Sequence changes in a minibinder modelled against a Chloroflexota DUF4351 protein

The surface covered by the binder was largely helical, formed by two stretches of the target and the loop leading into the later one. It mixed leucine, phenylalanine and alanine side chains with charged and amide-bearing ones. The target was a DUF4351 domain-containing protein from a Chloroflexota bacterium, possibly one domain of it, and the binder was a 69-residue minibinder. Nothing was measured in the laboratory: every structure was a prediction, and every outcome was judged from the modelled interface.

Target sequence: MLDDILSETPAYKSIERKGLEKGLEKGREEGIAMGHEEERQLRLSSLRQKLLTILENRFPKLHPLTKKLTAQITRPDVLENLMVQLALARNFNEAQEALLEMAALND

Starting binder sequence: SAEEFAEKFFGKNQIVTVKKLKEKMKKVKEYFAKALGLSEDEDGEDYLSEIATFLLDIALERGMVKIIN

The two are predicted to dock like this:
């Protein structure tokens, strides 16, 4: 009886609303984190595909090594820097050195 | 044979970091630079890099070495 009356008070409804808001906020934060990880994995996959396409046309003999090393690279920024360095490489030696340097910097 | 050279430079049943791999690649280049009388000019370095990459590909395909980060 008294609890039913108090549950209709502004203070009680405010407490219950804050609890609901905290639960929704936590769920949104967890969903955002999962979405960021999925986006990161899709970005990694897209970058690897683009890297291999570039190599197939310019440095085909590096394709097998690049495929193996870039599969182990987990940072999109490292793959992006590698793409730039491969685009600027003037010869096979420069491309190979850039590949090994970037692979060594991952973590 | 190419397989014999791959095993000579990269070993067998080895697990290596990329840094160690770079050291092994350098040794391959030094060996063939001397053996083939290649200069340090741009064309010689490209050829040596191609030889080292070729032998590494064999070592990886045959399971002689595995690369870790």
């Amino acid at each position: 009886m008294l609890d039913d009356i108090l549950s209709e008070t502004p203070a009680y409804k405010s407490i219950e609303r804050k609890g609901l808001e905290k639960g929704l906020e936590k769920g949104r934060e967890e969903g955002i984190a999962m979405g960021h990880e999925e986006e990161r994995q899709l970005r990694l996959s897209s970058l690897r595909q683009k890297l291999l396409t570039i190599l197939e046309n310019r440095f085909p003999k590096l394709h097998p090594l690049t495929k193996k090393l870039t599969a182990q690279i987990t940072r999109p920024d490292v793959l992006e820097n590698l793409m730039v360095q491969l685009a600027l490489a003037r010869n096979f030696n420069e491309a190979q050195e850039a590949l090994l340097e970037m692979a060594a910097l991952n973590d | 044979s190419a397989e014999e050279f791959a095993e000579k430079f990269f070993g067998k049943n080895q697990i290596v970091t990329v840094k160690k791999l770079k050291e092994k690649m350098k040794k391959v280049k030094e060996y063939f630079a001397k053996a083939l009388g290649l200069s340090e000019d741009e064309d010689g370095e490209d050829y040596l890099s191609e030889i080292a990459t070729f032998l590494l590909d064999i070592a990886l395909e045959r399971g002689m070495v595995k690369i870790i980060n």

At the outset, the binder's second helix lay along target residues Gln96 to Ala104. Its third helix ran from target Asn91, Phe92 and Asn93 across to Lys61, Leu65 and Lys68, and its second strand and tail reached target Leu69 and Gln72. Each trial changed the binder and was compared with the current lead, initially the starting design.

Trial 1. With glutamate in place of Asp46, phenylalanine in place of Leu60 and leucine in place of Ile68, the binder ranked lower. In the third helix, Asp46 had rested against target Asn91 and Phe92 and hydrogen-bonded to the backbone of Asn93, while Leu60 had leaned on target Lys68. Ile68, in the second strand, had only grazed target Gln72. The variant could not be placed reliably. A longer acid may have overshot the backbone bond, but the three changes were not separated.

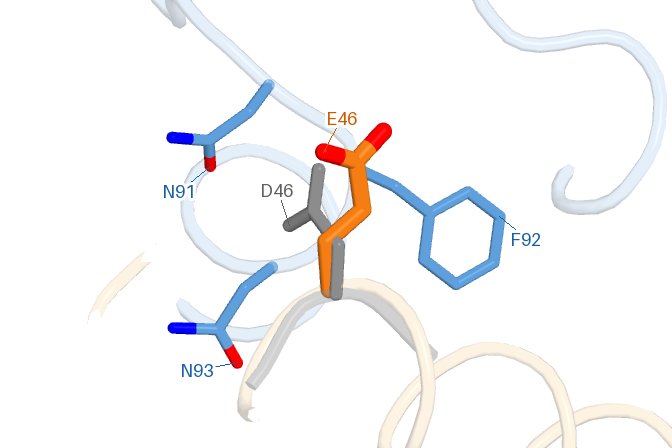
Glutamate in place of Asp46, overlaid on the earlier design's pose near target Asn91, Phe92 and Asn93, with the old side chain gray, the new one orange and target residues blue. Dashes in these pictures mark polar contacts in a single prediction; a bond that most other predictions lack is treated as absent in the text.

Trial 2. Methionine in place of Glu50, alanine in place of Leu60 and aspartate in place of Asn69 made the design less likely to bind, by the model. Glu50, in the third helix, had formed a salt bridge with target Lys61 and touched Phe92, and the terminal Asn69 had hydrogen-bonded to the backbone of target Gln72. No dependable binding arrangement emerged. Methionine cannot pair with a charge and alanine offers target Lys68 less surface than leucine, so either could have contributed.

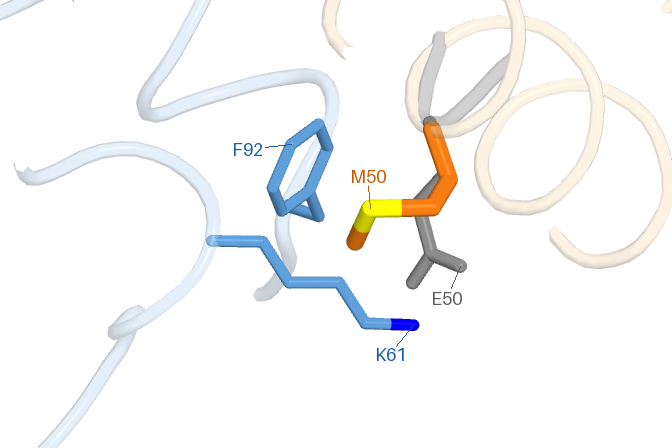
Methionine in place of Glu50, overlaid on the earlier design's pose beside target Lys61 and Phe92.

Trial 3. Alanine in place of Leu48, in the third helix, increased the predicted affinity, and the variant became the current lead. Neither side chain kept steady contact with the target. Elsewhere, binder Met25 came to rest on target Leu100, and binder Lys29 gained a hydrogen bond to Asn93 and a salt bridge with Glu97, while binder Glu42 lost its hydrogen bond to Asn91. The effect was presumably indirect, with the smaller residue perhaps letting the second helix settle differently against the target.

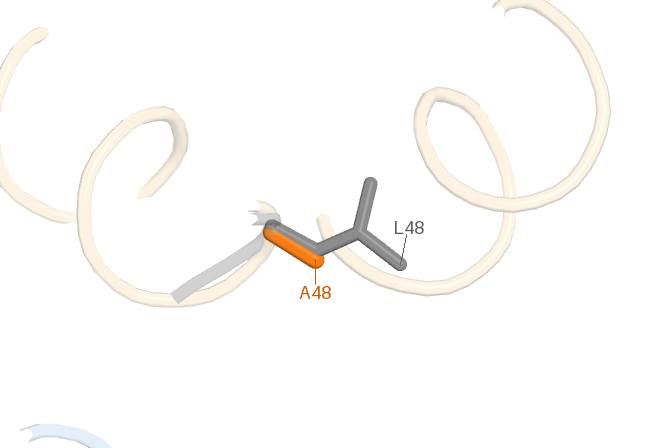
Alanine in place of Leu48, with no target residue near enough to be drawn.

Trial 4. With isoleucine in place of Leu60, in the third helix, the binder was predicted to bind worse than the current lead. Both residues lay against target Lys68, so the contacts did not explain the decline. The two are the same size, but isoleucine branches closer to the backbone.

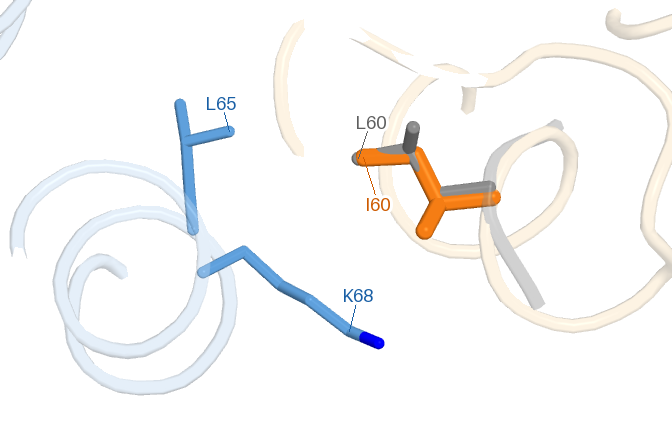
Isoleucine in place of Leu60, beside target Leu65 and Lys68.

Trial 5. Tyrosine in place of Thr53, midway along the third helix, ranked far lower. Threonine had sat against target Phe92, near the centre of the covered surface, and with tyrosine the model found no convincing complex. The likeliest inference was that a large ring did not fit where the binder's helix approached the target so closely.

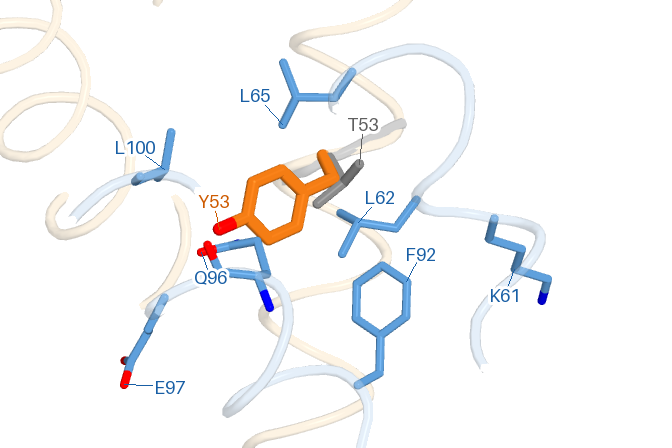
Tyrosine in place of Thr53, overlaid on the earlier design's pose among target Lys61, Leu62, Leu65, Phe92, Gln96, Glu97 and Leu100.

Trial 6. Valine in place of Asp57, also in the third helix, was predicted to bind far better and was carried forward. Aspartate had only skimmed target Lys61, Pro64, Leu65 and Lys68, whereas valine nestled against Pro64 and Leu65. These nonpolar residues offer a carboxylate little in return for shedding its water, which probably explained the preference for a small hydrocarbon side chain. Binder Val18 also gained contact with target Leu100, and binder Met25 and Ser49 with Gln96. The design improved even though binder Ile67 lost its contact with target Leu69 and its backbone hydrogen bond to Gln72.

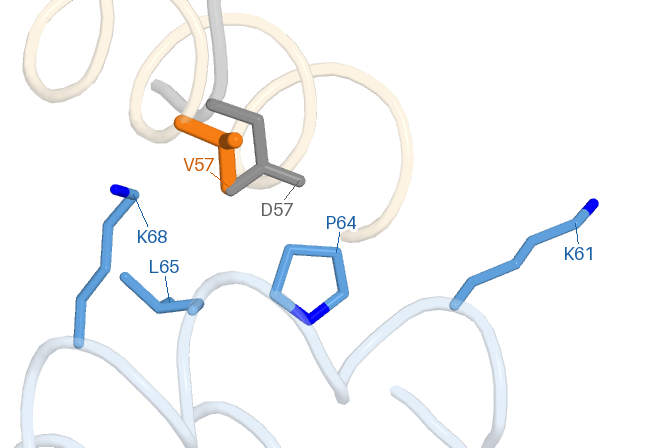
Valine in place of Asp57, with target Lys61, Pro64, Leu65 and Lys68.

Trial 7. Threonine in place of Glu61, late in the third helix, sharply decreased the predicted affinity. The binder's glutamate had lain along target Lys68, which threonine scarcely reached. A shorter, neutral side chain seemed a poor partner for the long, positively charged lysine.

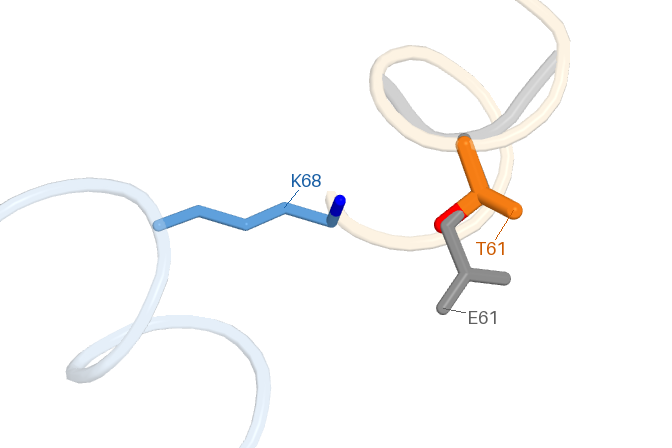
Threonine in place of Glu61, next to target Lys68.

Trial 8. A variant with histidine in place of Met25, alanine in place of Lys29 and valine in place of Ile67 was much less likely to bind, by the model. In the second helix, Met25 had covered target Gln96 and Leu100, while Lys29 had hydrogen-bonded to target Asn93 and Gln96 and paired with Glu97. Ile67 had touched target Gln72. The variant's position on the target was uncertain. Alanine can make none of the lysine's polar bonds, and histidine is more polar and rigid than methionine, but the loss could not be assigned to any one change.

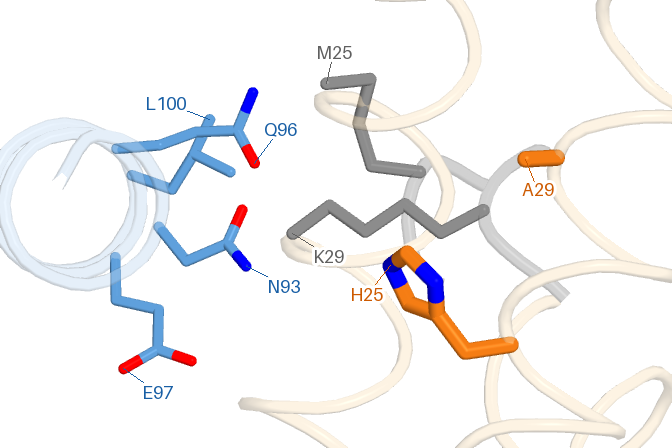
Alanine in place of Lys29 and histidine in place of Met25, with target Asn93, Gln96, Glu97 and Leu100.

Trial 9. Methionine in place of Lys22, leucine in place of Glu45 and isoleucine in place of Leu60 together ranked higher, and all three entered the current lead. In the second helix, Met22 kept the lysine's contact with target Leu100 and Glu101 but gave up its salt bridge to Glu101. Leu45 rested on target Asn93, which the glutamate had hardly met, and Ile60 stayed against target Lys68. Binder Glu61 gained a salt bridge with Lys68, and binder Ile67 returned to target Leu69. Added nonpolar contact may have helped, though no single change could be credited, and Ile60 alone had ranked lower in trial 4.

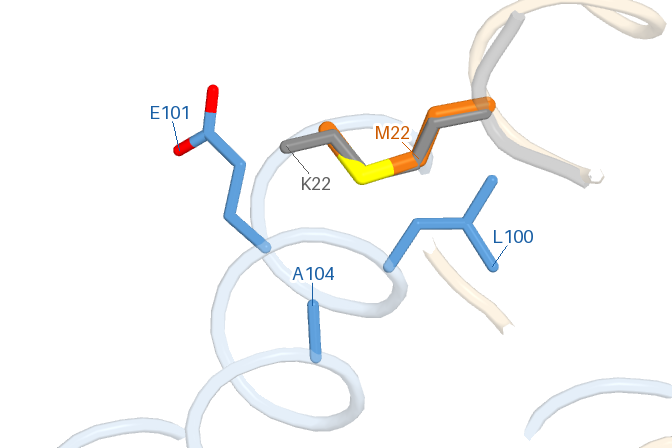
Methionine in place of Lys22, near target Leu100, Glu101 and Ala104.

Trial 10. Predicted affinity decreased with lysine in place of Met22, aspartate in place of Val57 and threonine in place of Glu61. Lys22 restored the salt bridge to target Glu101. Asp57 paired with target Lys68 and still touched Pro64, but no longer Leu65. Thr61 made a hydrogen bond to Lys68 instead of the glutamate's packing and salt bridge, and binder Ile67 left target Leu69. The new charge pairs apparently did not make up for what was lost.

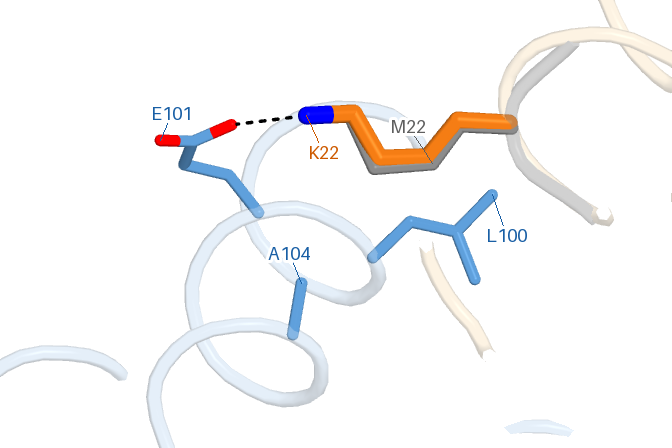
Lysine in place of Met22, near target Leu100, Glu101 and Ala104.

Trial 11. With histidine in place of Thr17, lysine in place of Met22 and threonine in place of Glu61, the design was predicted to bind far worse. Thr17, in the first strand, had made no lasting target contact, whereas Met22 had met target Leu100 and Glu101 and Glu61 had paired with target Lys68. The model gave no trustworthy placement. Trial 7 made Thr61 a plausible cause, although the other changes may have contributed.

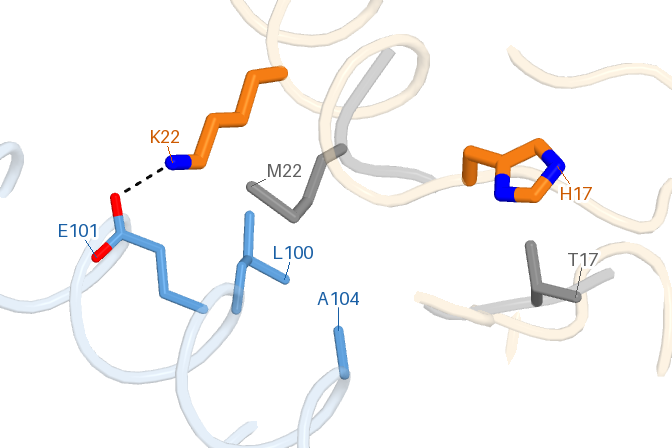
Lysine in place of Met22 and histidine in place of Thr17, with target Leu100, Glu101 and Ala104.

Trial 12. Phenylalanine in place of Lys19, isoleucine in place of Leu56 and leucine in place of Ile60 ranked lower. Lys19, in the second helix, had brushed target Ala104, but the phenylalanine found no steady partner. Ile56 and Leu60 preserved the contacts with target Leu65 and Lys68, respectively, yet binder Glu61 lost its salt bridge to Lys68. That loss may have mattered, though which change caused it was unresolved.

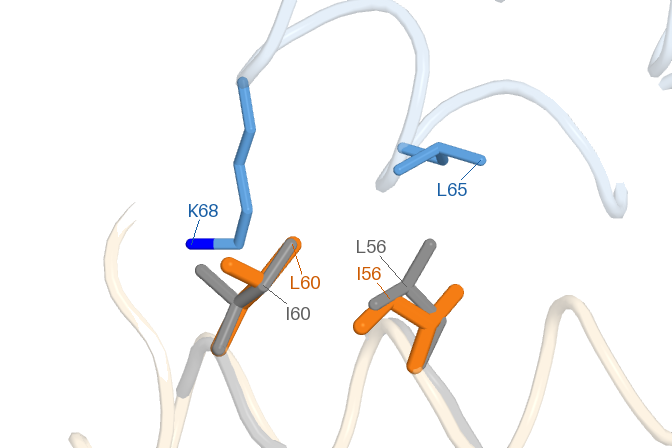
Leucine in place of Ile60 and isoleucine in place of Leu56, beside target Leu65 and Lys68.

Trial 13. Aspartate in place of Val57, this time alone, greatly decreased the predicted affinity. Close contact with target Pro64 and Leu65 gave way to glancing contact with those residues and Lys61. Binder Met25, Glu50 and Thr53 also lost packing against target Gln96, Lys61 and Leu65, respectively, although binder Asn69 regained its hydrogen bond to the Gln72 backbone. Mirroring trial 6, this suggested that valine helped seat the surrounding interface as well.

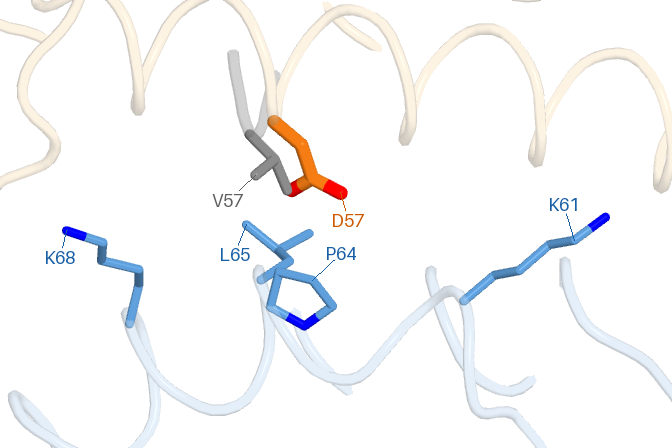
Aspartate in place of Val57, with target Lys61, Pro64, Leu65 and Lys68.

Trial 14. Threonine in place of Glu61, now as a single change to the current lead, ranked far lower. The glutamate had both lain against target Lys68 and formed a salt bridge with it, and the variant could not be positioned with any certainty. This agreed with trial 7. Thr61 and Asp57 each cost more alone than the combination containing both in trial 10, so the predicted effects did not simply add.

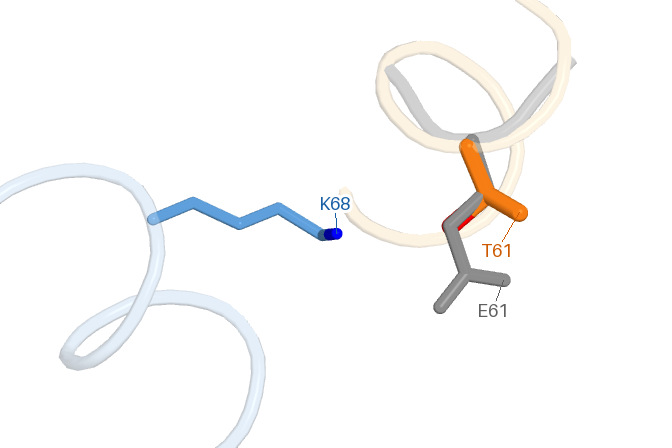
Threonine in place of Glu61, overlaid on the earlier design's pose next to target Lys68.

Trial 15. Glutamine in place of Leu45, early in the third helix, left the predicted affinity essentially unchanged, and leucine was retained. Glutamine lay against target Asn93 as leucine had. The site therefore appeared to accept a polar or a nonpolar neutral side chain, making it unlikely that the gain in trial 9 depended on leucine's hydrophobicity.

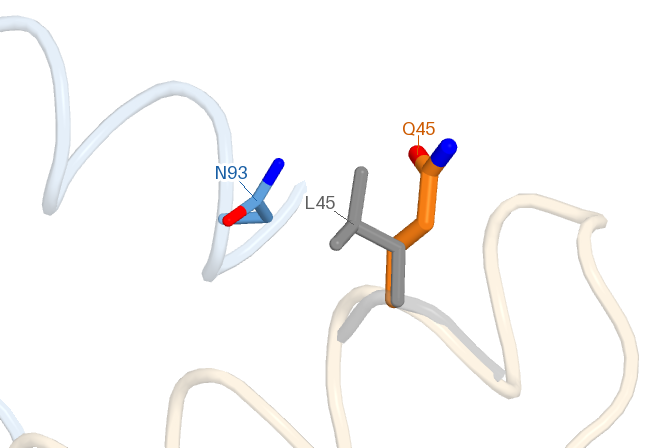
Glutamine in place of Leu45, beside target Asn93.

Trial 16. Tyrosine in place of Glu61 left the binder far less likely to bind, by the model. No credible complex replaced the one in which glutamate had paired with target Lys68. Since both a small and a large neutral residue fared badly here, the position probably needed negative charge, a flexible side chain of suitable reach, or both.

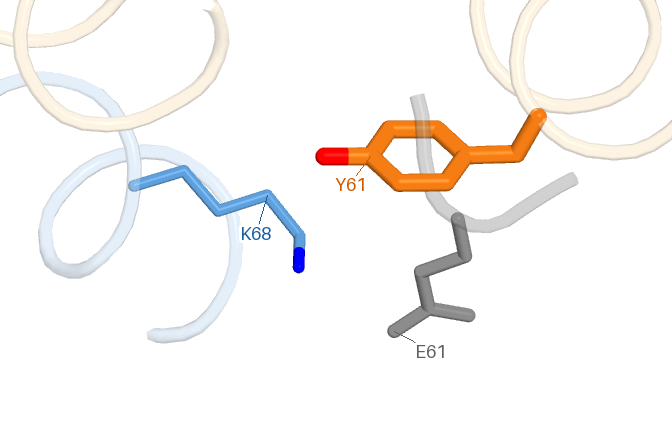
Tyrosine in place of Glu61, overlaid on the earlier design's pose next to target Lys68.

The best design overall was the one from trial 9, which carried Met22, Leu45, Ala48, Val57 and Ile60. It ranked far higher than the starting design, and its interface was predicted with confidence.

Final binder sequence: SAEEFAEKFFGKNQIVTVKKLMEKMKKVKEYFAKALGLSEDEDGLDYASEIATFLLVIAIERGMVKIIN

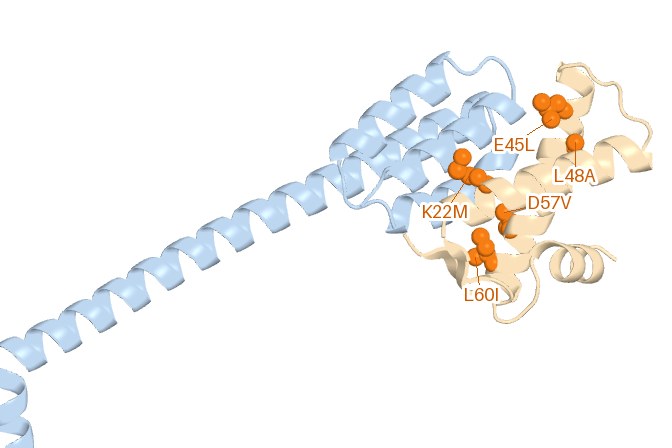
The whole final complex, with the target pale blue, the binder pale orange and the side chains that differ from the start as orange spheres.

For this target, the predictions most clearly favored three features of the binder's third helix: a small nonpolar residue such as valine at position 57 against target Pro64 and Leu65, glutamate at 61 beside target Lys68, and a compact residue such as threonine at 53 against target Leu65 and Phe92. They disfavored aspartate at 57, threonine or tyrosine at 61, and tyrosine at 53. Alanine was preferred to leucine at 48, away from direct contact, and either leucine or glutamine served at 45.

The rest of the modelled interface was supported less directly, by contacts or combined changes. Nonpolar binder residues Val18, Met22 and Met25 covered the target helix from Gln96 to Ala104, while Leu56, Ile60 and Ile67 met target Leu65, Lys68 and Leu69. Binder Lys29 paired with target Glu97 and Glu50 with target Lys61, and Asp46 and Ser49 hydrogen-bonded around target Phe92, Asn93 and Gln96. On balance, the predictions favored keeping these polar partners and not trading close nonpolar packing for an extra salt bridge.